The surface this binder covers on endoribonuclease YbeY, from Planctomycetota, has three parts: one face of a helix, a patch of strands, and a loop bearing an aspartate and a phenylalanine. The binder, an 88-residue miniprotein, meets it mainly with its second and third helices. All structures and binding effects described here are computed, and however believable, none has been measured.

Target sequence: MTADSKWTIEFEVQADLLPADIQKLHAAAEIAMRQYRERPATITISIVDDAEMKKIHKQFLKKSSTTDVLSFDLSDTFQRKRVFALAVNAEMAVRQARQRGHSAEAELALYITHGLLHHLGFDDDTPEHARRMHRAEDTILQKAGFGRVYFDSDL

Starting binder, the first lead: MAELLEFDFDELKGLSREELIEYLEKLKAFVKEEALKFVGRLYAAKIERFINYIKENLGDEPSEEELEAARKLAQKYAEEIFKIVANQ

Computed backbone of the complex, before any changes:
């Protein structure tokens, strides 16, 4: 029993999207939370295709394009435990990984890590903030066994 | 779109604990039915946590301050849900 776990991390995967190593993706999310958050949290990570992501994007933000990750802070004011949800686009991960020269699983792990870090005090609104965020992402992904996803110039 | 939640947040005014729970149950069903499955599920779970909080933390005769705070939070949830459903 994991009675002492600070974080509950659940995955929801659309059928046949990705033969993903869920344990490895879970490890990346847990490493991110361990490094940057001390308080309990529940995290739901939904792995979806382009079509589903486009629908979520439109309903939540009124945007008609697809995207790589959307993150949601669903935390309640009446309790301390935080509640986060992510939607991550598996089809975009395949396309972007092909262009970038790493695995689709590493790209998907990057989307998860990126979405979580926005809730953990990171931002990419300036070049310096982006470099800090990229370094954190790269560290987390290497620890989780996905290898390196950024070039030195991005760090 | 269900007419129950079209707009009138004055429906929350003066609700007892049990009436507020009943309203939140209807709001939960509304978002689950009217929103995209992903969003509807997330917000239904959020409402369910609030219902459970009310049941576990407001006594049978809550103070008017406690009850008014709960009504205001319910109003905030309803506003968010209506906005999300309208974006479809």
């Amino acid at each position: 029993m994991t009675a002492d776990s600070k974080w509950t991390i659940e995955f929801e995967v659309q059928a046949d999207l990705l033969p993903a190593d869920i344990q490895k993706l879970h490890a990346a999310a847990e490493i991110a939370m361990r490094q940057y958050r001390e308080r309990p949290a529940t995290i739901t990570i939904s792995i979806v295709d382009d079509a589903e992501m486009k629908k979520i994007h439109k309903q939540f933000l009124k945007k008609s394009s697809t995207t790589d990750v959307l993150s949601f802070d669903l935390s309640d004011t009446f309790q301390r435990k935080r509640v986060f949800a992510l939607a991550v686009n598996a089809e975009m991960a395949v396309r972007q990984a092909r262009q970038r020269g790493h695995s689709a699983e590493a790209e998907l792990a990057l989307y998860i890590t990126h979405g979580l870090l926005h809730h953990l005090g990171f931002d990419d609104d300036t070049p310096e903030h982006a470099r800090r965020m990229h370094r954190a992402e790269d560290t987390i992904l290497q620890k989780a066994g996905f290898g390196r996803v950024y070039f030195d110039s991005d760090l | 779109m269900a007419e129950l939640l079209e707009f009138d947040f004055d429906e929350l005014k003066g609700l007892s604990r049990e009436e507020l729970i009943e309203y939140l149950e209807k709001l939960k069903a509304f978002v689950k039915e009217e929103a995209l499955k992903f969003v509807g599920r997330l917000y239904a779970a959020k409402i369910e946590r609030f219902i459970n909080y009310i049941k576990e933390n407001l006594g049978d005769e809550p103070s008017e301050e406690e009850l008014e705070a709960a009504r205001k939070l319910a109003q905030k949830y309803a506003e968010e849900i209506f906005k999300i459903v309208a974006n479809q």

The first design puts histidine in place of Phe50, which rests against the target's loop residue Phe78. Predicted affinity falls steeply, and no reliable binding pose emerges. Histidine keeps a ring but is smaller and more polar, so this spot probably needs a hydrophobic side chain.

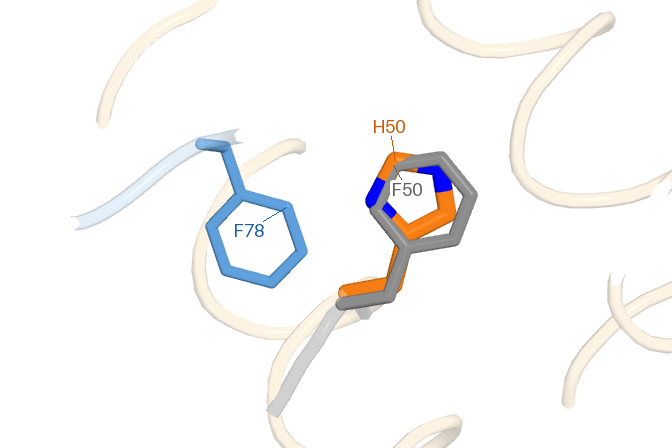
Histidine in place of Phe50, laid onto the lead's pose near target Phe78, with the old side chain gray, the new one orange and target residues blue. Throughout, dashed lines are the polar contacts of just the one model drawn; the text follows the consensus of the predictions, so the two can differ.

Next comes tryptophan in place of Arg41, which forms a salt bridge with the target's Glu12. The result is a large fall in predicted affinity, with no trustworthy pose. The likely cost is the lost charge pair, perhaps compounded by a rigid ring where a flexible chain used to be.

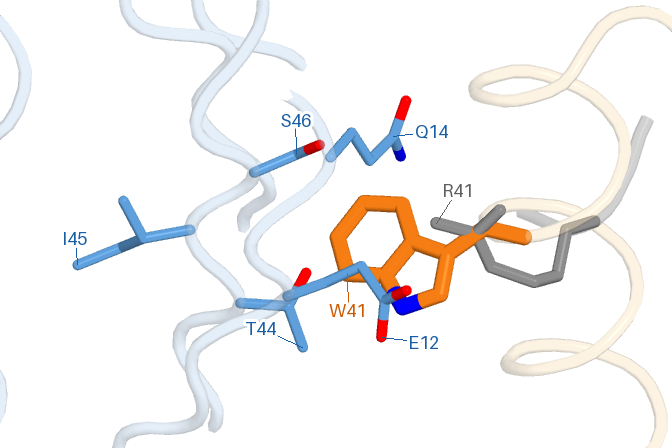
Tryptophan in place of Arg41, with target Glu12, Thr44 and Ser46.

At the binder's C-terminus, arginine is tried in place of Gln88, a hydrogen-bond partner of the target's Gln59. Predicted affinity rises, and this design becomes the current lead. The arginine only grazes target Lys58 and Gln59, so its contacts do not explain the gain.

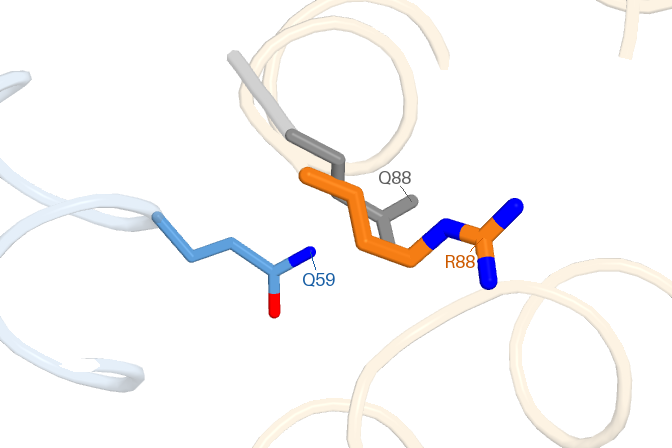
Arginine in place of Gln88, beside target Gln59.

In the loop before the binder's second helix, phenylalanine goes in place of Ala35, which hardly reaches target Gln59. Predicted affinity rises again, and the replacement joins Arg88 in the current lead. The new ring lies against target Phe60, plausibly burying hydrophobic surface that alanine cannot reach. Elsewhere, binder Arg49 gains packing against target Asp76, while binder Phe38 lets go of target Ile56, Phe72 and Ala87.

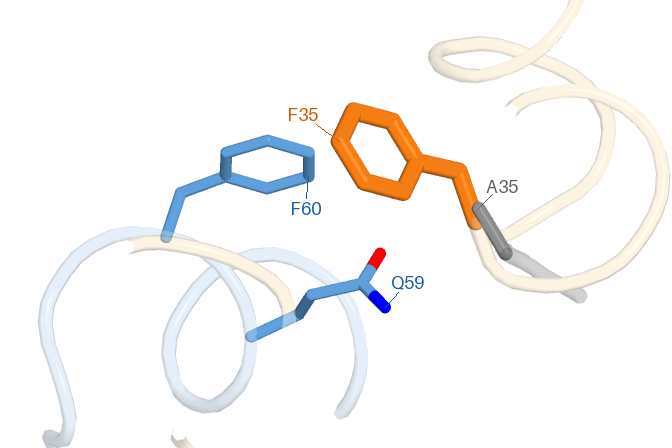
Phenylalanine in place of Ala35, with target Gln59 and Phe60.

One design combines leucine in place of Val39, leucine in place of Phe50 and glutamate in place of Lys76. In the current lead, Val39 touches target Phe60, Phe50 touches target Phe78, and Lys76 has no lasting contact. Together they bring a rise in predicted affinity, and all three are carried forward.

Leu39 reaches target Gln59 and Phe72, Leu50 keeps the contact with Phe78, and Glu76 stays clear of the target. Binder Phe38 regains its lost partners, though binder Phe35 and Tyr43 leave Phe60 and binder Leu73 loosens from Phe78. Better filling between the target's helix and strands may account for the rise, but no single replacement can be credited. Position 50 evidently can do without a ring.

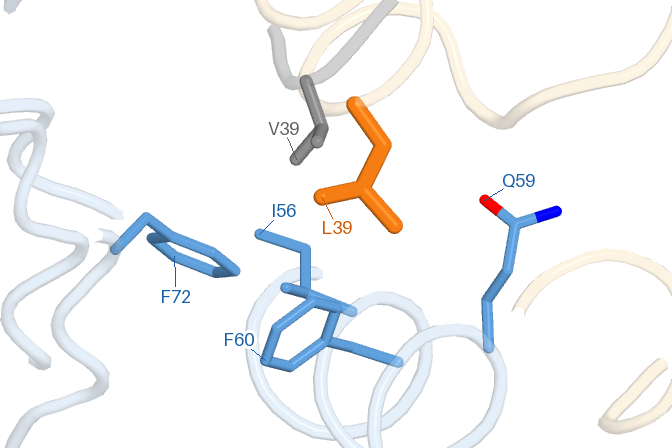
Leucine in place of Val39, among target Ile56, Gln59, Phe60 and Phe72.

Phenylalanine in place of Tyr53 alters another side chain that leans on target Phe78. Predicted affinity holds about level, and the current lead keeps its tyrosine. The new ring makes the same contact, suggesting that the hydroxyl contributes little.

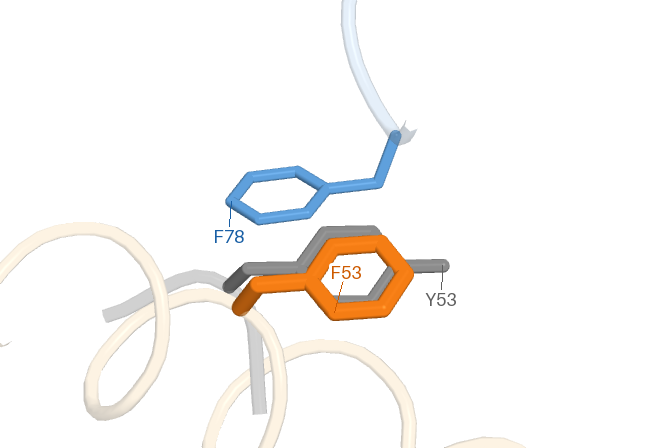
Phenylalanine in place of Tyr53, next to target Phe78.

The next design has isoleucine in place of Lys46. This lysine hydrogen-bonds to the backbone of target Leu74 and Ser75 and forms a salt bridge with Asp76. Predicted affinity falls sharply. The binder adopts a different pose, in which the isoleucine merely brushes target Phe60. A hydrocarbon side chain offers neither charge nor hydrogen bonds, so the binder has probably lost an anchor that sets its position.

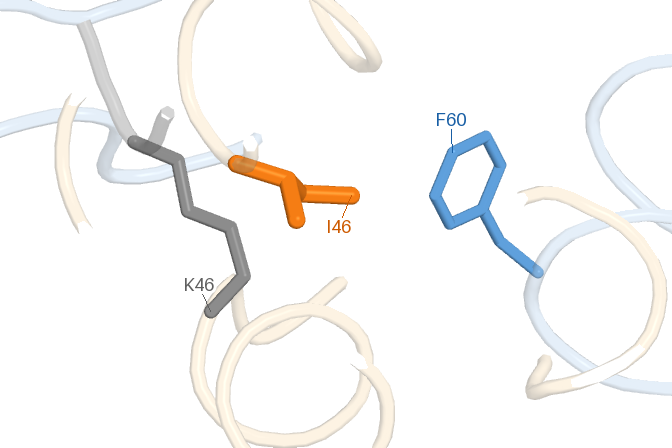
Isoleucine in place of Lys46 near target Phe60, with the old binder laid onto the new pose.

One helical turn along, glycine is tried in place of Arg49, which hydrogen-bonds to the backbone of target Leu74, pairs with Asp76 and lies against Val83. Predicted affinity falls a long way. Glycine makes only faint contact with target Phe78 and Gln79, and distant contacts shift too: binder Phe35 and Leu36 lose their packing on target Gln59, while binder Glu34 gains a backbone hydrogen bond to it. Losing the arginine likely weakens the hold on the loop, and glycine may also destabilize the binder's helix.

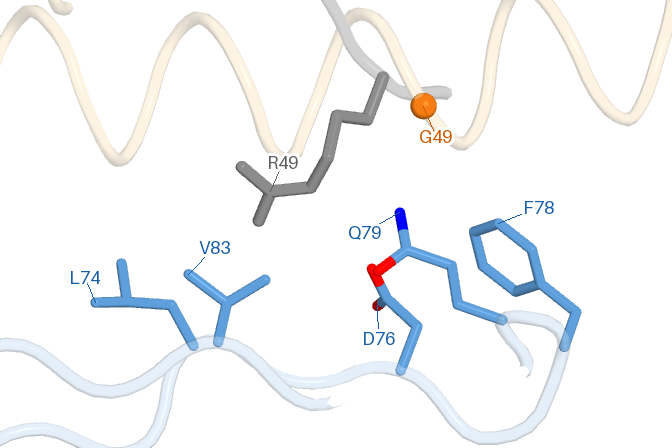
Glycine in place of Arg49, with target Leu74, Asp76, Phe78 and Val83.

Near the end of the third helix, serine goes in place of Ala86, which just skims the target's Lys62. Predicted affinity is essentially unchanged, so the current lead stands. Serine touches Lys62 just as lightly, as suits a position on the rim of the interface.

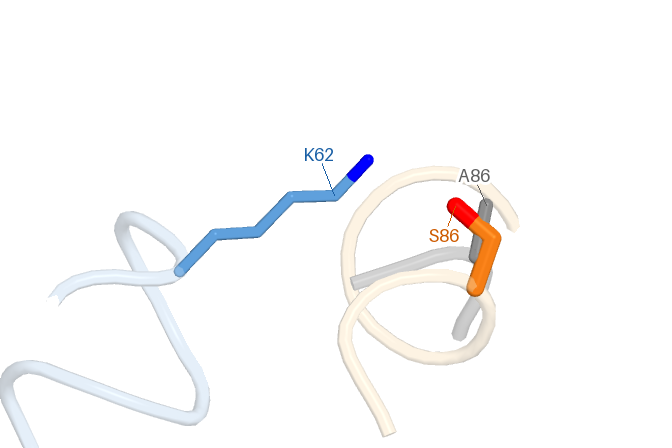
Serine in place of Ala86, near target Lys62.

Histidine in place of Leu73 changes a third-helix residue in light contact with target Thr77 and Phe78. Here predicted affinity falls. The histidine packs against both and hydrogen-bonds to Thr77, but binder Lys46 loses its bonds to target Leu74, Ser75 and Asp76. The new contacts seem to come at the expense of more valuable ones, which is a reason to inspect the whole interface after any replacement.

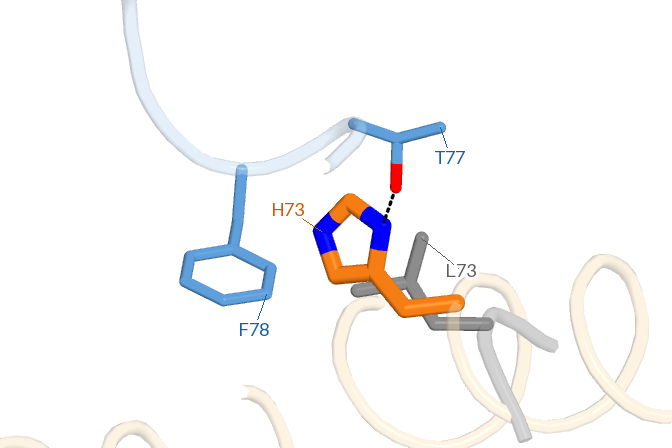
Histidine in place of Leu73, with target Thr77 and Phe78.

Another design brings together valine in place of Phe38, glutamate in place of Asp60 and leucine in place of Ile84. Phe38 nestles among target Ser46, Ile56, Phe72 and Ala87, Asp60 has no stable contact, and Ile84 rests on target Gln59 and Phe60. The fall in predicted affinity is large.

Val38 only grazes target Glu12 and Ser46, Glu60 remains out of contact, and Leu84 keeps Phe60 but not Gln59. Binder residues 35, 36 and 39 also stop packing against Gln59, and a few gains elsewhere do not compensate. Valine may be too small for its site, though the three effects cannot be separated.

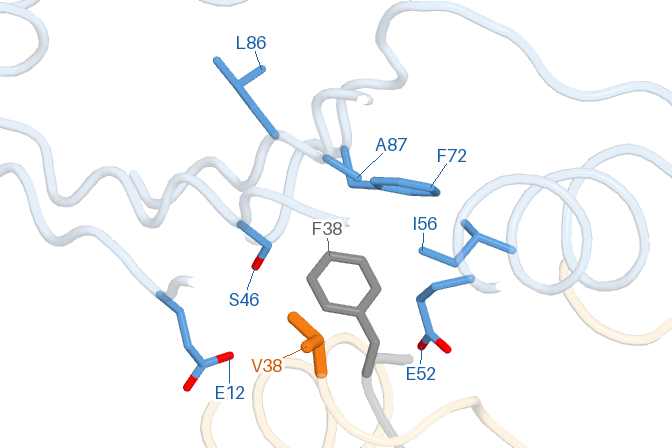
Valine in place of Phe38, among target Glu12, Ser46, Ile56, Phe72 and Ala87.

Threonine in place of Lys46 returns to the residue that bonds to target Leu74, Ser75 and Asp76. Predicted affinity falls heavily, and the binder finds no dependable pose. Threonine is polar but, like isoleucine, short, branched and uncharged. Both results suggest that the loop calls for lysine's reach and positive charge.

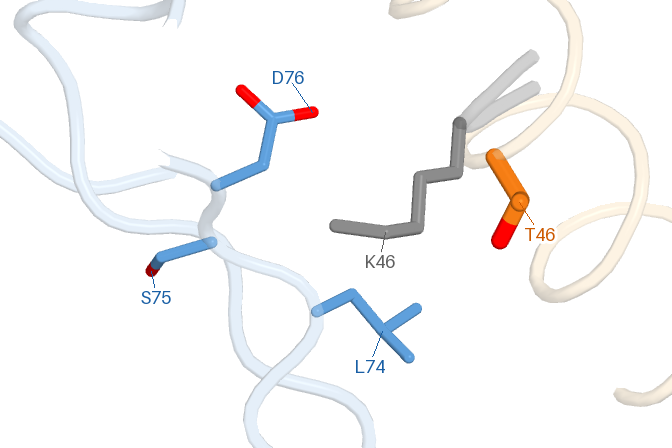
Threonine in place of Lys46, with target Leu74, Ser75 and Asp76.

The following design has glutamine in place of Leu50, valine in place of Tyr53 and tryptophan in place of Ala86. Leu50 and Tyr53 both press on target Phe78, while Ala86 skims Lys62. Predicted affinity falls far below the current lead's, with no convincing pose. Making one partner of Phe78 polar and shrinking the other is a plausible cause, but the bulky tryptophan could also contribute.

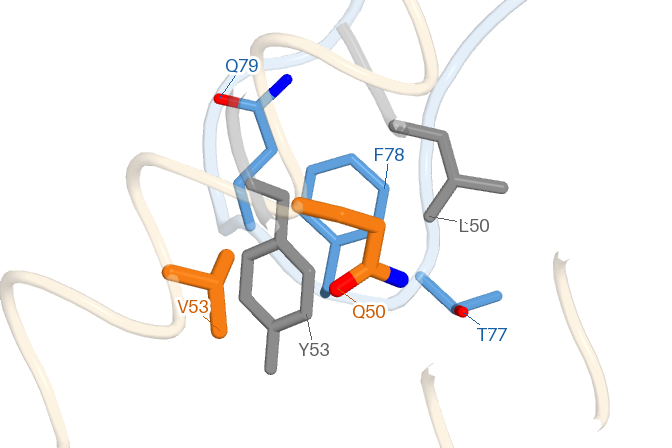
Glutamine in place of Leu50 and valine in place of Tyr53, laid onto the lead's pose near target Thr77, Phe78 and Gln79.

Glutamate in place of Tyr53 is a single change to the ring that lies against target Phe78. Predicted affinity falls markedly, and the pose becomes uncertain. Since phenylalanine serves equally well here, the likely trouble is trading a hydrophobic ring for a negative charge beside a nonpolar partner.

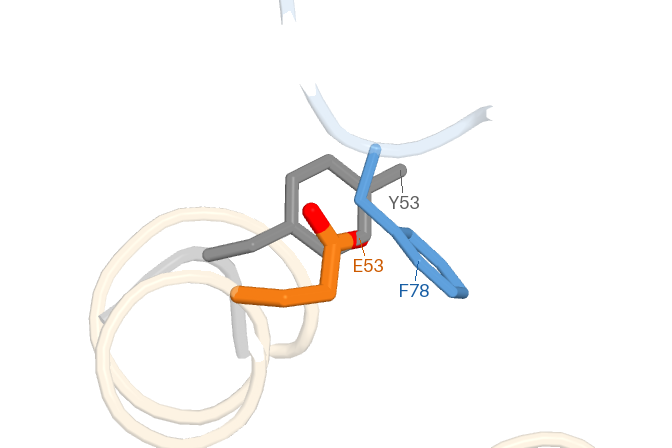
Glutamate in place of Tyr53, beside target Phe78.

A further combination puts histidine in place of Phe35, lysine in place of Leu39 and leucine in place of Tyr53. Phe35 contacts target Gln59, Leu39 contacts Gln59 and Phe72, and Tyr53 contacts Phe78. A steep fall in predicted affinity follows, leaving no reliable pose. Lysine would bring a charge into a largely hydrophobic area, but either of the other replacements may share the blame.

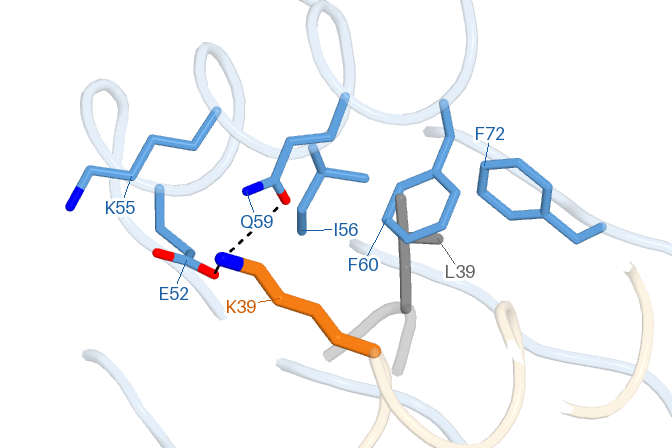
Lysine in place of Leu39, with target Lys55, Ile56, Gln59, Phe60 and Phe72.

Valine in place of Leu42 shortens a side chain that spans target Leu74 and Ala85. Predicted affinity falls. Valine keeps Leu74 but misses Ala85, and binder Phe38 loses target Ala87. Leucine's extra length appears necessary to reach the strand.

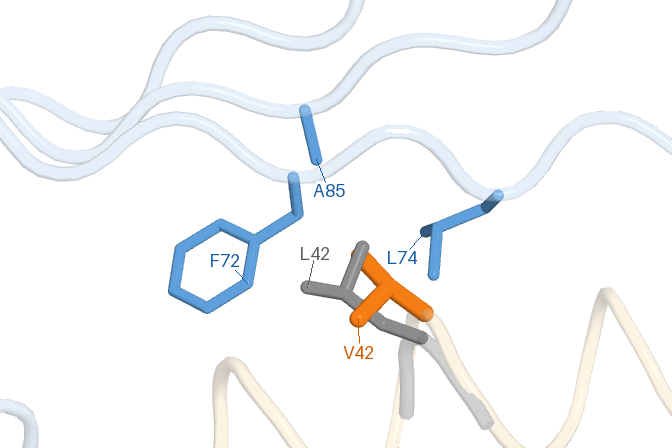
Valine in place of Leu42, with target Phe72, Leu74 and Ala85.

Isoleucine is then tried in place of Phe38, the ring set among target Ser46, Ile56, Phe72 and Ala87. Predicted affinity stays about the same, and the current lead retains phenylalanine. Of those partners, isoleucine keeps only Ile56. A fairly large aliphatic side chain apparently suffices, and a longer list of contacts need not mean tighter predicted binding.

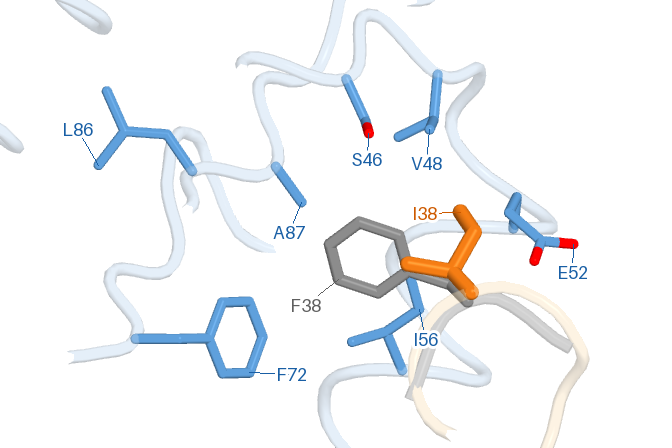
Isoleucine in place of Phe38, among target Ser46, Ile56, Phe72 and Ala87.

Along the target's helix, a design combines histidine in place of Phe35, isoleucine in place of Asn87 and threonine in place of Arg88. All three old residues lie against target Gln59, and Asn87 also touches Lys62 and hydrogen-bonds to the backbone of Phe60. The combination makes predicted affinity fall.

His35 and Thr88 still meet Gln59, but Ile87 keeps only Lys62, and binder Leu36 loses its backbone hydrogen bond to Gln59. The missing hydrogen bonds may be responsible, although the design also removes two residues that each raised predicted affinity when introduced.

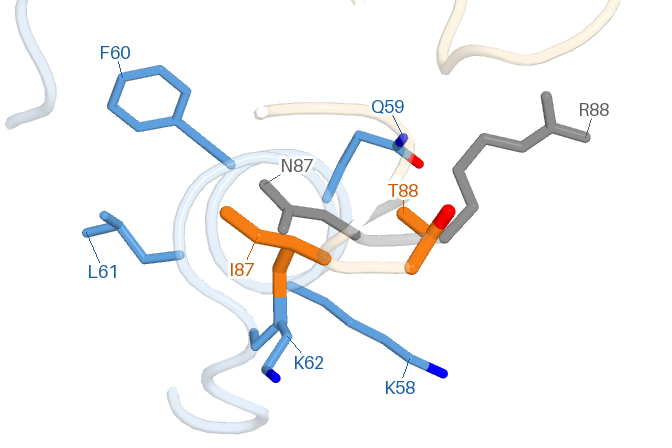
Isoleucine in place of Asn87 and threonine in place of Arg88, with target Lys58, Gln59, Phe60 and Lys62.

The best design overall differs from the start by Phe35, Leu39, Leu50, Glu76 and Arg88. Its predicted affinity is far higher than the starting binder's, and its interface is modelled with confidence.

Final binder: MAELLEFDFDELKGLSREELIEYLEKLKAFVKEEFLKFLGRLYAAKIERLINYIKENLGDEPSEEELEAARKLAQEYAEEIFKIVANR

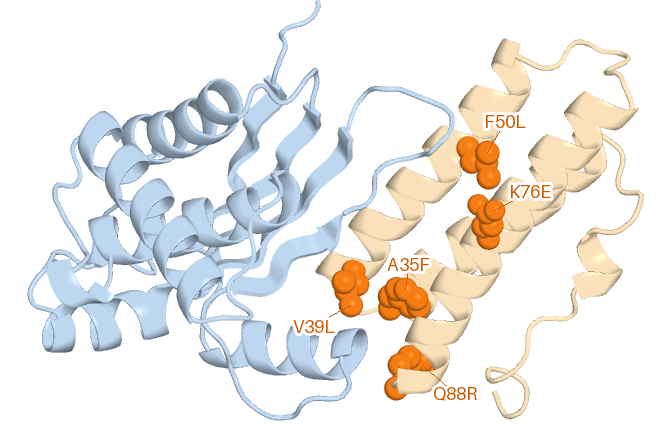
The whole final complex, with the target pale blue, the binder pale orange and the side chains that differ from the start as orange spheres.

Against this target, the predictions favor long, positively charged side chains facing the acidic residues: binder Lys46 and Arg49 for the target's Asp76 and nearby loop backbone, and binder Arg41 for Glu12. They also favor hydrophobic cover for target Phe78, from leucine or phenylalanine at binder position 50 and tyrosine or phenylalanine at 53.

Over the target's strands and the adjoining helix, the preferred binder residues are nonpolar and of sufficient size: phenylalanine or isoleucine at 38, leucine at 42 and, on evidence from combined replacements only, leucine at 39. Around target Gln59 and Phe60, the predictions favor binder Phe35 and Arg88, with Ile84 and the hydrogen bonds of Leu36 and Asn87 left intact.

They weigh against removing any of the three charged anchors, placing polar or charged groups against target Phe78, shortening binder Leu42, or adding a contact at the edge that disturbs Lys46's hold on the target's loop.